# Side-chain swaps in a minibinder for a Mucorales HMG box protein

The target is an HMG box domain-containing protein from Mucorales, possibly just one domain of it: MTNTAITNTTDTAKNNDEIQRPMNSFMVFRSEKRDEIASRCPGASYCDISKVIAKWWKELPEEEKEPYRERARIAKIEHANMYK

The starting design is an 83-residue helical minibinder: SSDEEEEDRIIRKRKAEMRRAVANYGLDYEREIERLERLLKRAKRLRSSRLMNKAFELFLDLYFEIMEKAKKRKREEEAAEAQ

The two are predicted to dock like this:
């Protein structure tokens, strides 16, 4: 998702943007926890790992989500600056 | 199988939550939701576990993005009402 904050109010479907997009807070959380969950659930499918991570995120206290929201906020700003 | 029933239940529940949030807070995600619905249908029809894994991951990404935006809009509305 390139430059979404810069494209203003036209949330046009840039559906060809399969290149890197900035991670939202959940995606940041998933990238950090994937290896841990995979090691604790050997043989688990990718879909099963995704379910575990989603449940963990939902159950995470809001205070503990805040660092991931901040990292996502920074990533979005850095992504926008890179593609000016 | 019971795994497929569980996934269908998750998708159905989360999809209803996303559509409610979009409607309640005027979010602009209708095209993204429709695109994901088509991808999920295609993955199921083709019985492709690779495509289903990808579609499910993208679905969760969008779900949590929408839920975060709805939470932010809710806080903004509550702050405006408290004045």
């Amino acid at each position: 998702m390139t430059n979404t904050a810069i494209t203003n109010t036209t949330d046009t479907a840039k559906n060809n943007d399969e290149i890197q997009r900035p991670m939202n807070s959940f995606m940041v959380f998933r990238s950090e926890k994937r290896d841990e969950i995979a090691s604790r659930c050997p043989g688990a499918s990718y879909c099963d790992i995704s379910k575990v991570i989603a449940k963990w995120w939902k159950e995470l206290p809001e205070e503990e989500k805040e660092p991931y929201r901040e990292r996502a906020r920074i990533a979005k700003i850095e992504h926008a600056n890179m593609y000016k | 199988s019971s795994d497929e029933e569980e996934e269908d239940r998750i998708i159905r529940k989360r999809k209803a939550e996303m559509r409610r949030a979009v409607a309640n807070y005027g979010l602009d995600y209708e095209r993204e939701i429709e695109r994901l619905e088509r991808l999920l249908k295609r993955a199921k029809r083709l019985r492709s576990s690779r495509l289903m894994n990808k579609a499910f991951e993208l679905f969760l990404d969008l779900y949590f993005e929408i839920m975060e935006k709805a939470k932010k809009r809710k806080r903004e509305e509550e702050a405006a009402e408290a004045q």

The site on the target is mostly helical. Phe26, Met27, Tyr46, Cys47, Ala54 and Trp57 offer nonpolar surface, while Arg30, Arg34, Lys51, Lys58, Lys65 and Arg69 bring positive charge. The binder meets it with helices 1 and 3.

Each round makes one swap in the current lead, the best design so far. The structures and binding effects described here may be plausible, but they are computed and have not been measured.

## Round 1: Phe56 to Ile

Binder Phe56, in helix 3, rests against the target's Cys47, Ser50 and Lys51. What happens with Ile in its place?

By the model, the variant is much less likely to bind, and the starting design stays. No reliable complex emerges. Ile branches close to the backbone, which may suit this helical position poorly.

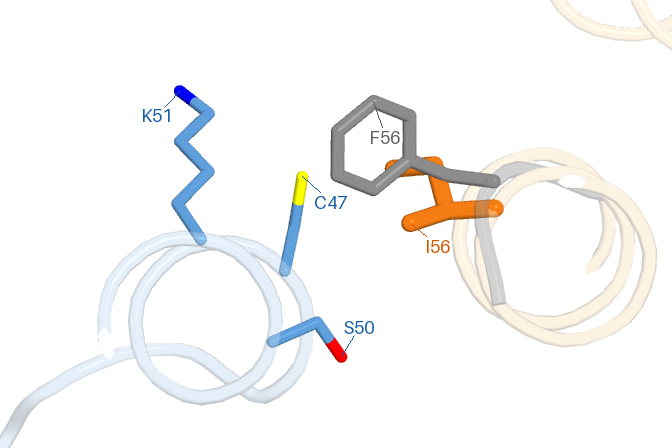
Phe56 to Ile near target Cys47, Ser50 and Lys51, with the old side chain gray, the new one orange and target residues blue. Only one of the repeated predictions is pictured each time, with dashes for its possible hydrogen bonds; the text follows the consensus of the predictions, so the two can differ.

## Round 2: Leu40 to Ile

Binder Leu40 lies in helix 2 and has no lasting contact with the target. How does its isomer Ile fare?

Binding becomes far less likely in the model, so the swap is dropped. The binder cannot be placed with confidence. Interface contacts do not explain this, though Ile may disturb the binder's own fold.

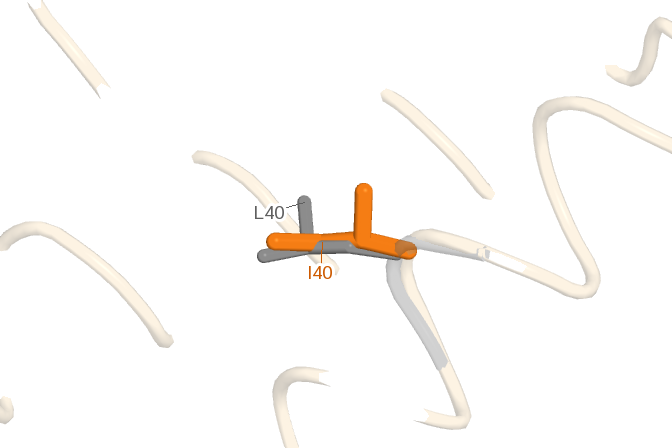
Leu40 to Ile, with no target residue near enough to draw.

## Round 3: Glu68 to Gln

Binder Glu68, in helix 3, forms a salt bridge with target Arg69. What does Gln do there?

The model finds this version much less likely to bind, and Glu stays. Its pose is uncertain. Gln has nearly the same shape but no charge, which suggests that the charge pairing matters.

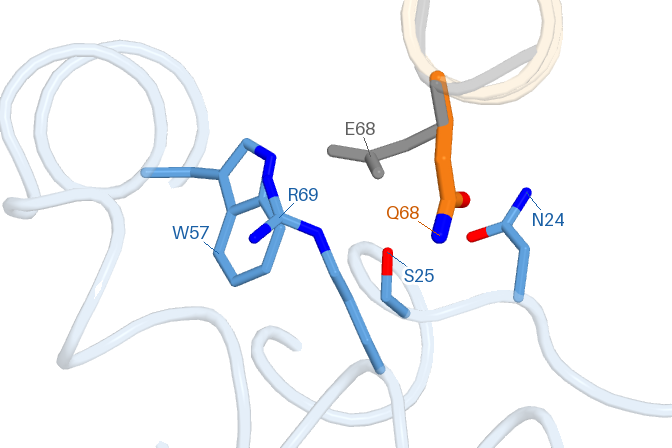
Glu68 to Gln, overlaid on the earlier pose, with target Asn24, Ser25, Trp57 and Arg69.

## Round 4: Glu68 to Asp

How does Asp, one carbon shorter, compare with the Glu68 that pairs with target Arg69?

It is less likely to bind, by the model, and is set aside. Again there is no dependable pose, but the setback is smaller than with Gln. Both charge and reach appear to count.

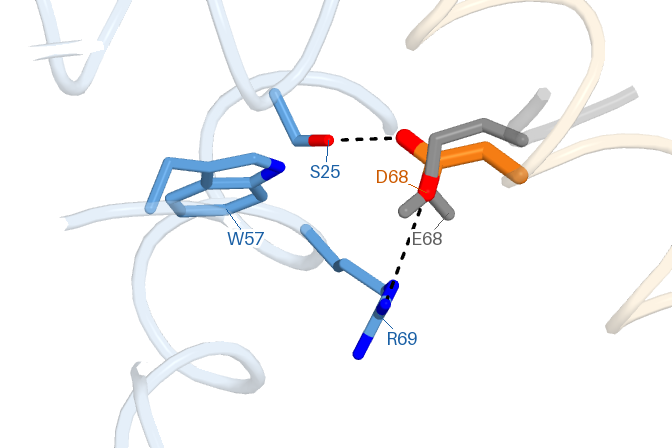
Glu68 to Asp beside target Ser25, Trp57 and Arg69.

## Round 5: Glu6 to Thr

Binder Glu6, in helix 1, only grazes target Lys51. What follows from a swap to Thr?

The predicted chance of binding falls steeply, and the starting design remains the current lead. The model settles on no clear arrangement. So faint a contact hardly explains the drop, but losing an acid near Lys51 and adding a weak helix former could both contribute.

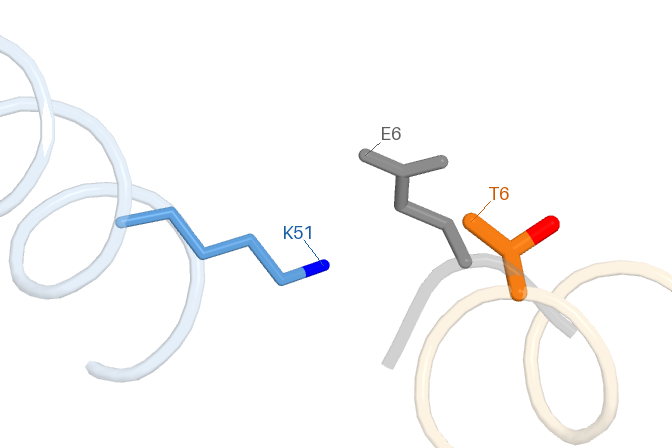
Glu6 to Thr, overlaid on the earlier pose, with target Lys51.

## Round 6: Phe56 to Gln

What if polar Gln replaces binder Phe56 against target Cys47, Ser50 and Lys51?

By the model, binding is about as likely as before, so Phe is kept. Gln56 just brushes Cys47. Binder Glu65 gains contact with target Asn24, while binder Glu7 leaves Cys47, and binder Arg14 and Phe64 draw away from target Lys58. The ring seems dispensable, perhaps because unbranched, helix-friendly Gln lets the interface adjust.

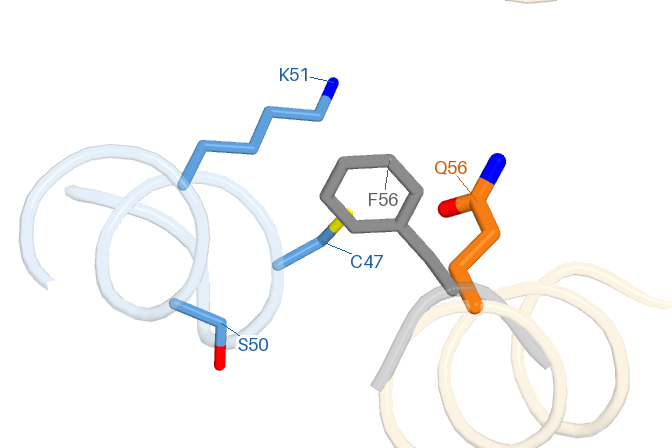
Phe56 to Gln among target Cys47, Ser50 and Lys51.

## Round 7: Lys69 to Glu

Binder Lys69, in helix 3, makes no consistent contact with the target. What does reversing its charge do?

This design is more likely to bind, by the model, and becomes the current lead. Glu69 has no regular partner on the target either, so contacts do not account for the gain. A more negative binder may simply suit this positively charged site.

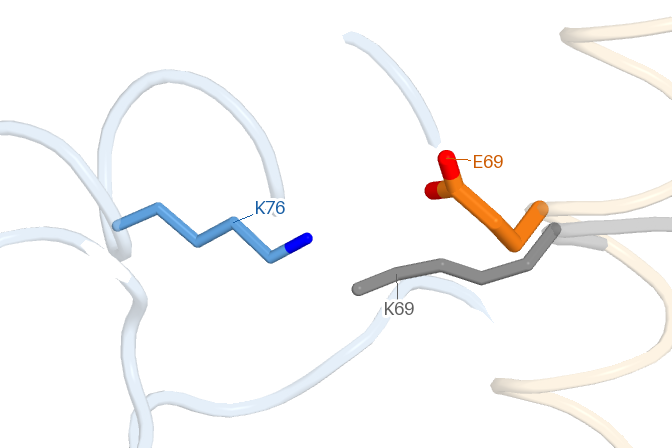
Binder Lys69 to Glu, shown with target Lys76.

## Round 8: Glu6 to Asp

In the current lead, binder Glu6 forms a salt bridge with target Lys51. How does Asp compare?

The model rates binding as more likely, and Asp6 is carried forward alongside Glu69. The salt bridge persists. A shorter acid may hold it with less flexibility, and together with the Thr result this points to a preference for negative charge here.

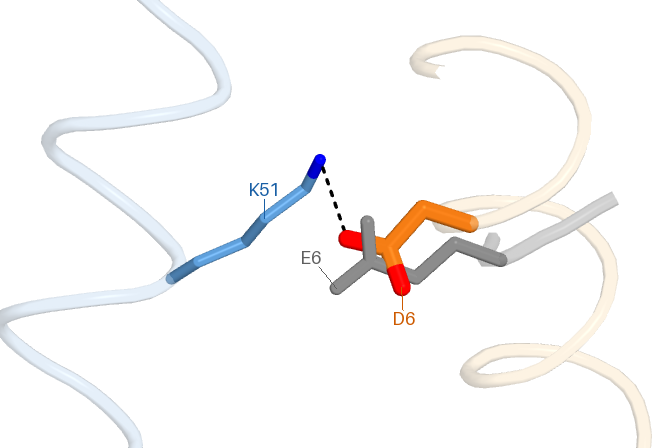
Glu6 to Asp next to target Lys51.

## Round 9: Ala79 to Glu

Binder Ala79 sits near the end of helix 3, without steady target contact. What is the effect of Glu there?

The modelled likelihood of binding is essentially unchanged, and Ala stays. Glu79 finds no partner, so extra negative charge apparently does not help everywhere.

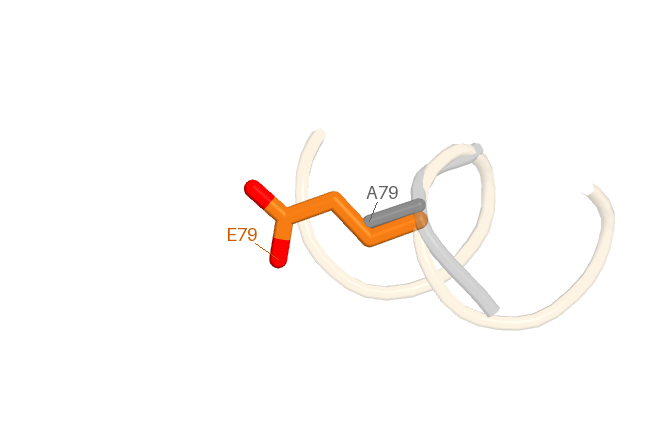
Ala79 to Glu, with no target residue in drawing range.

## Round 10: Glu68 to Asp

Binder Glu68 still bridges to target Arg69. How does Asp fare now that the binder carries Asp6 and Glu69?

Once more the variant is less likely to bind, by the model, and Glu is retained. This time Asp68 lies against Arg69 and keeps the salt bridge, and binder Asn53 gains contact with target Cys47. No lost contact explains the result, though the longer Glu may give better geometry.

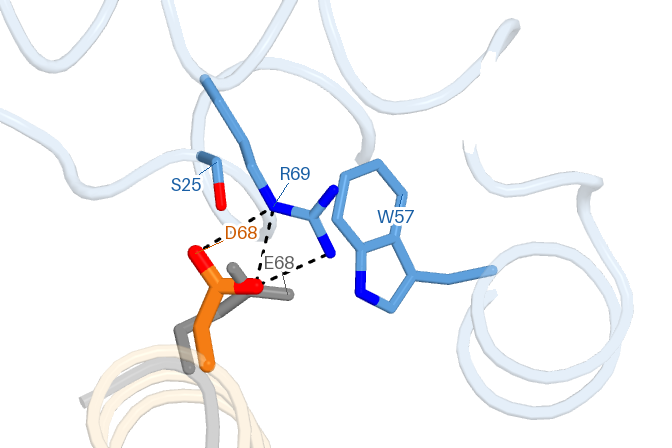
Glu68 to Asp with target Ser25, Trp57 and Arg69.

## Round 11: Phe56 to Leu

What happens when Leu takes over from binder Phe56, which leans on target Cys47, Ser50 and Lys51?

In the model, binding becomes less likely, so the current lead stands. Leu56 reaches only Cys47. Binder Asp6 loses its bridge to Lys51, and binder Phe64 loses touch with target Lys58. Since Gln also gave up contacts without penalty, lost packing cannot be the whole reason. Being hydrophobic is evidently not enough here.

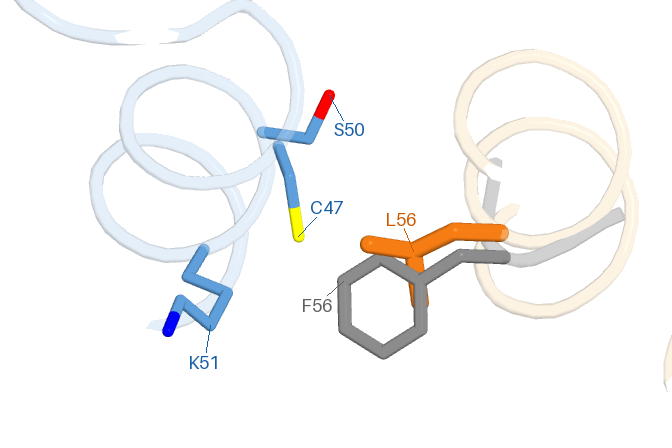
Phe56 to Leu among target Cys47, Ser50 and Lys51.

## Round 12: Glu7 to Met

Binder Glu7, in helix 1, lies against target Cys47 and Lys51, though their original salt bridge is absent in the current lead. What does Met do here?

The resulting binder is more likely to bind, by the model, and takes over as the current lead. Met7 rests on Cys47 and the pose shifts, letting binder Asp3 hydrogen-bond to target Ser45 and touch Cys47. A flexible nonpolar side chain probably suits the cysteine better than an acid does, and the new Asp3 contacts may help too.

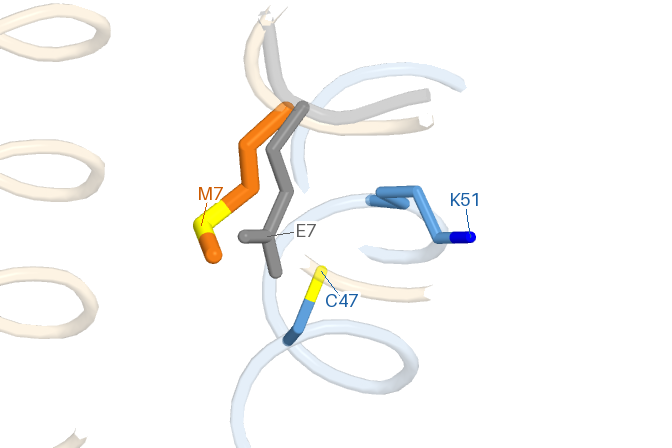
Glu7 to Met beside target Cys47 and Lys51.

## Round 13: Glu17 to Tyr

Binder Glu17, in helix 1, has no stable contact with the target. How does the design respond to Tyr?

The model sees binding as about equally likely, and the swap is not kept. Tyr17 also stays clear of the target. The pose moves: binder Glu32 gains a salt bridge to target Arg21, while binder Glu57 loses its hydrogen bond and packing with target Tyr46. These changes may offset each other.

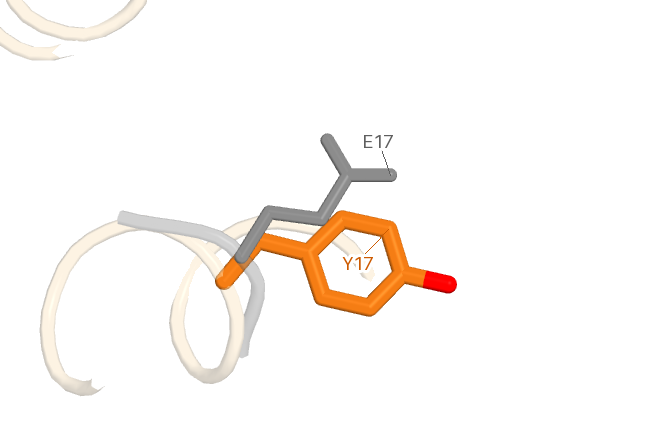
Glu17 to Tyr, with no target residue close enough to show.

## Round 14: Arg14 to Leu

Binder Arg14, in helix 1, touches target Lys58, putting two positive charges close together. What comes of a swap to Leu?

Binding is neither more nor less likely to any real degree, by the model, so Arg stays. Leu14 makes no lasting target contact. As the pose shifts, binder Glu57, Leu60 and Arg75 lose their packing on target Tyr46, packing on Ser50 and salt bridge to Glu62, respectively. Any relief from repulsion may be cancelled by these losses.

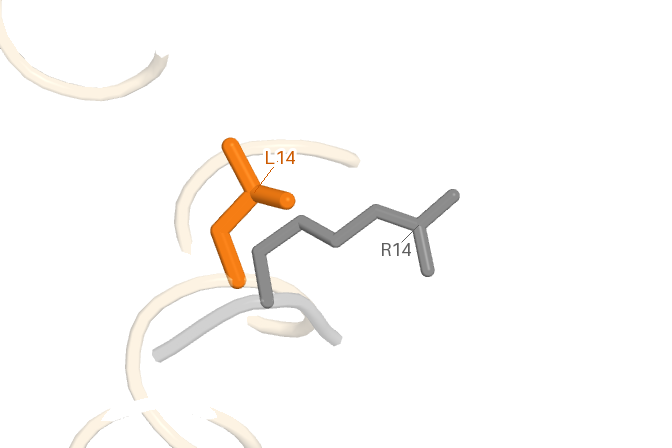
Arg14 to Leu, with no target residue near enough to appear.

## Round 15: Glu57 to Asp

Binder Glu57, in helix 3, lies against target Arg30 and Tyr46, hydrogen-bonds to Tyr46 and bridges to Arg34. How does Asp perform?

The predicted chance of binding holds roughly level, and Glu remains. Asp57 trades the Arg34 bridge for one to Arg30, keeps the packing and the Tyr46 bond, and adds hydrogen bonds to target Ser50 and, through backbone, Arg30. Binder Asp6 also nears the like-charged target Asp48. This polar patch seems to have partners for either acid.

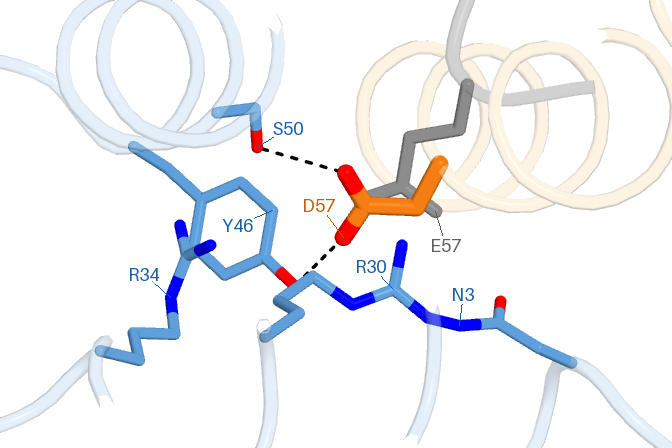
Glu57 to Asp with target Asn3, Arg30, Arg34, Tyr46 and Ser50.

## Round 16: Glu57 to Ile

What if Ile replaces binder Glu57 amid its contacts with target Arg30, Arg34 and Tyr46?

By the model, this variant is far less likely to bind, and it is discarded. No trustworthy pose is found. Ile can form neither salt bridges nor side-chain hydrogen bonds, which probably leaves the patch short of partners.

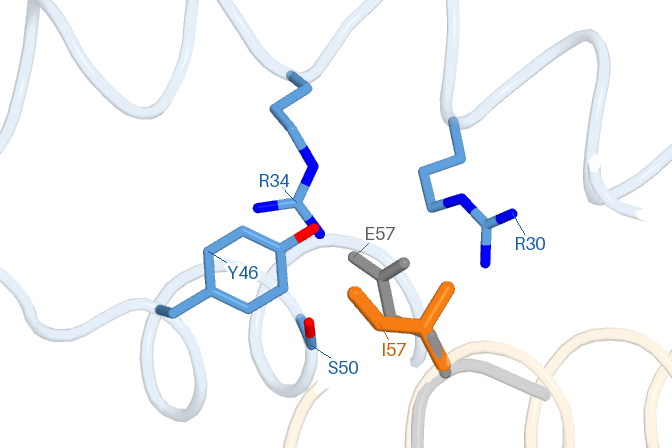
Glu57 to Ile, overlaid on the earlier pose, with target Arg30, Arg34, Tyr46 and Ser50.

## The resulting design

The best design carries Glu6 to Asp, Glu7 to Met and Lys69 to Glu: SSDEEDMDRIIRKRKAEMRRAVANYGLDYEREIERLERLLKRAKRLRSSRLMNKAFELFLDLYFEIMEEAKKRKREEEAAEAQ

By the model, it is much more likely to bind than the start, and its interface is predicted with confidence.

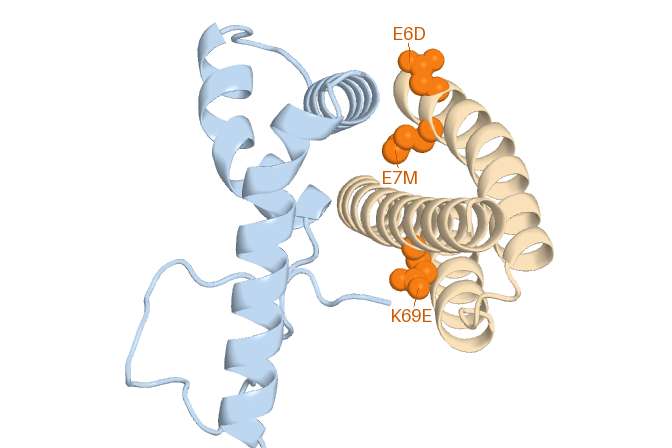
The whole final complex, with the target pale blue, the binder pale orange and the changed side chains as orange spheres.

## What this target wants from a binder

The predictions favor a nonpolar center bordered by acids. Binder Leu60 and Phe64 cover target Phe26 and Ala54, with Phe64 also reaching Trp57, and binder Asp61 pairs with target Arg30. These three binder positions were never varied, so their importance is inferred from structure alone.

Among tested binder positions, the model prefers Glu68 facing target Arg69, either Glu or Asp at 57 by target Arg30 and Tyr46, Asp6 facing target Lys51, and Met7 on target Cys47. Binder position 56 accepts Phe or Gln, and Glu beats Lys at 69 despite making no steady contact.

The predictions argue against removing the charge at binder positions 6, 57 or 68, shortening Glu68, or putting Leu at 56. Every swap to Ile or Thr, both branched next to the backbone, was predicted to be very costly in these helices, even away from the interface.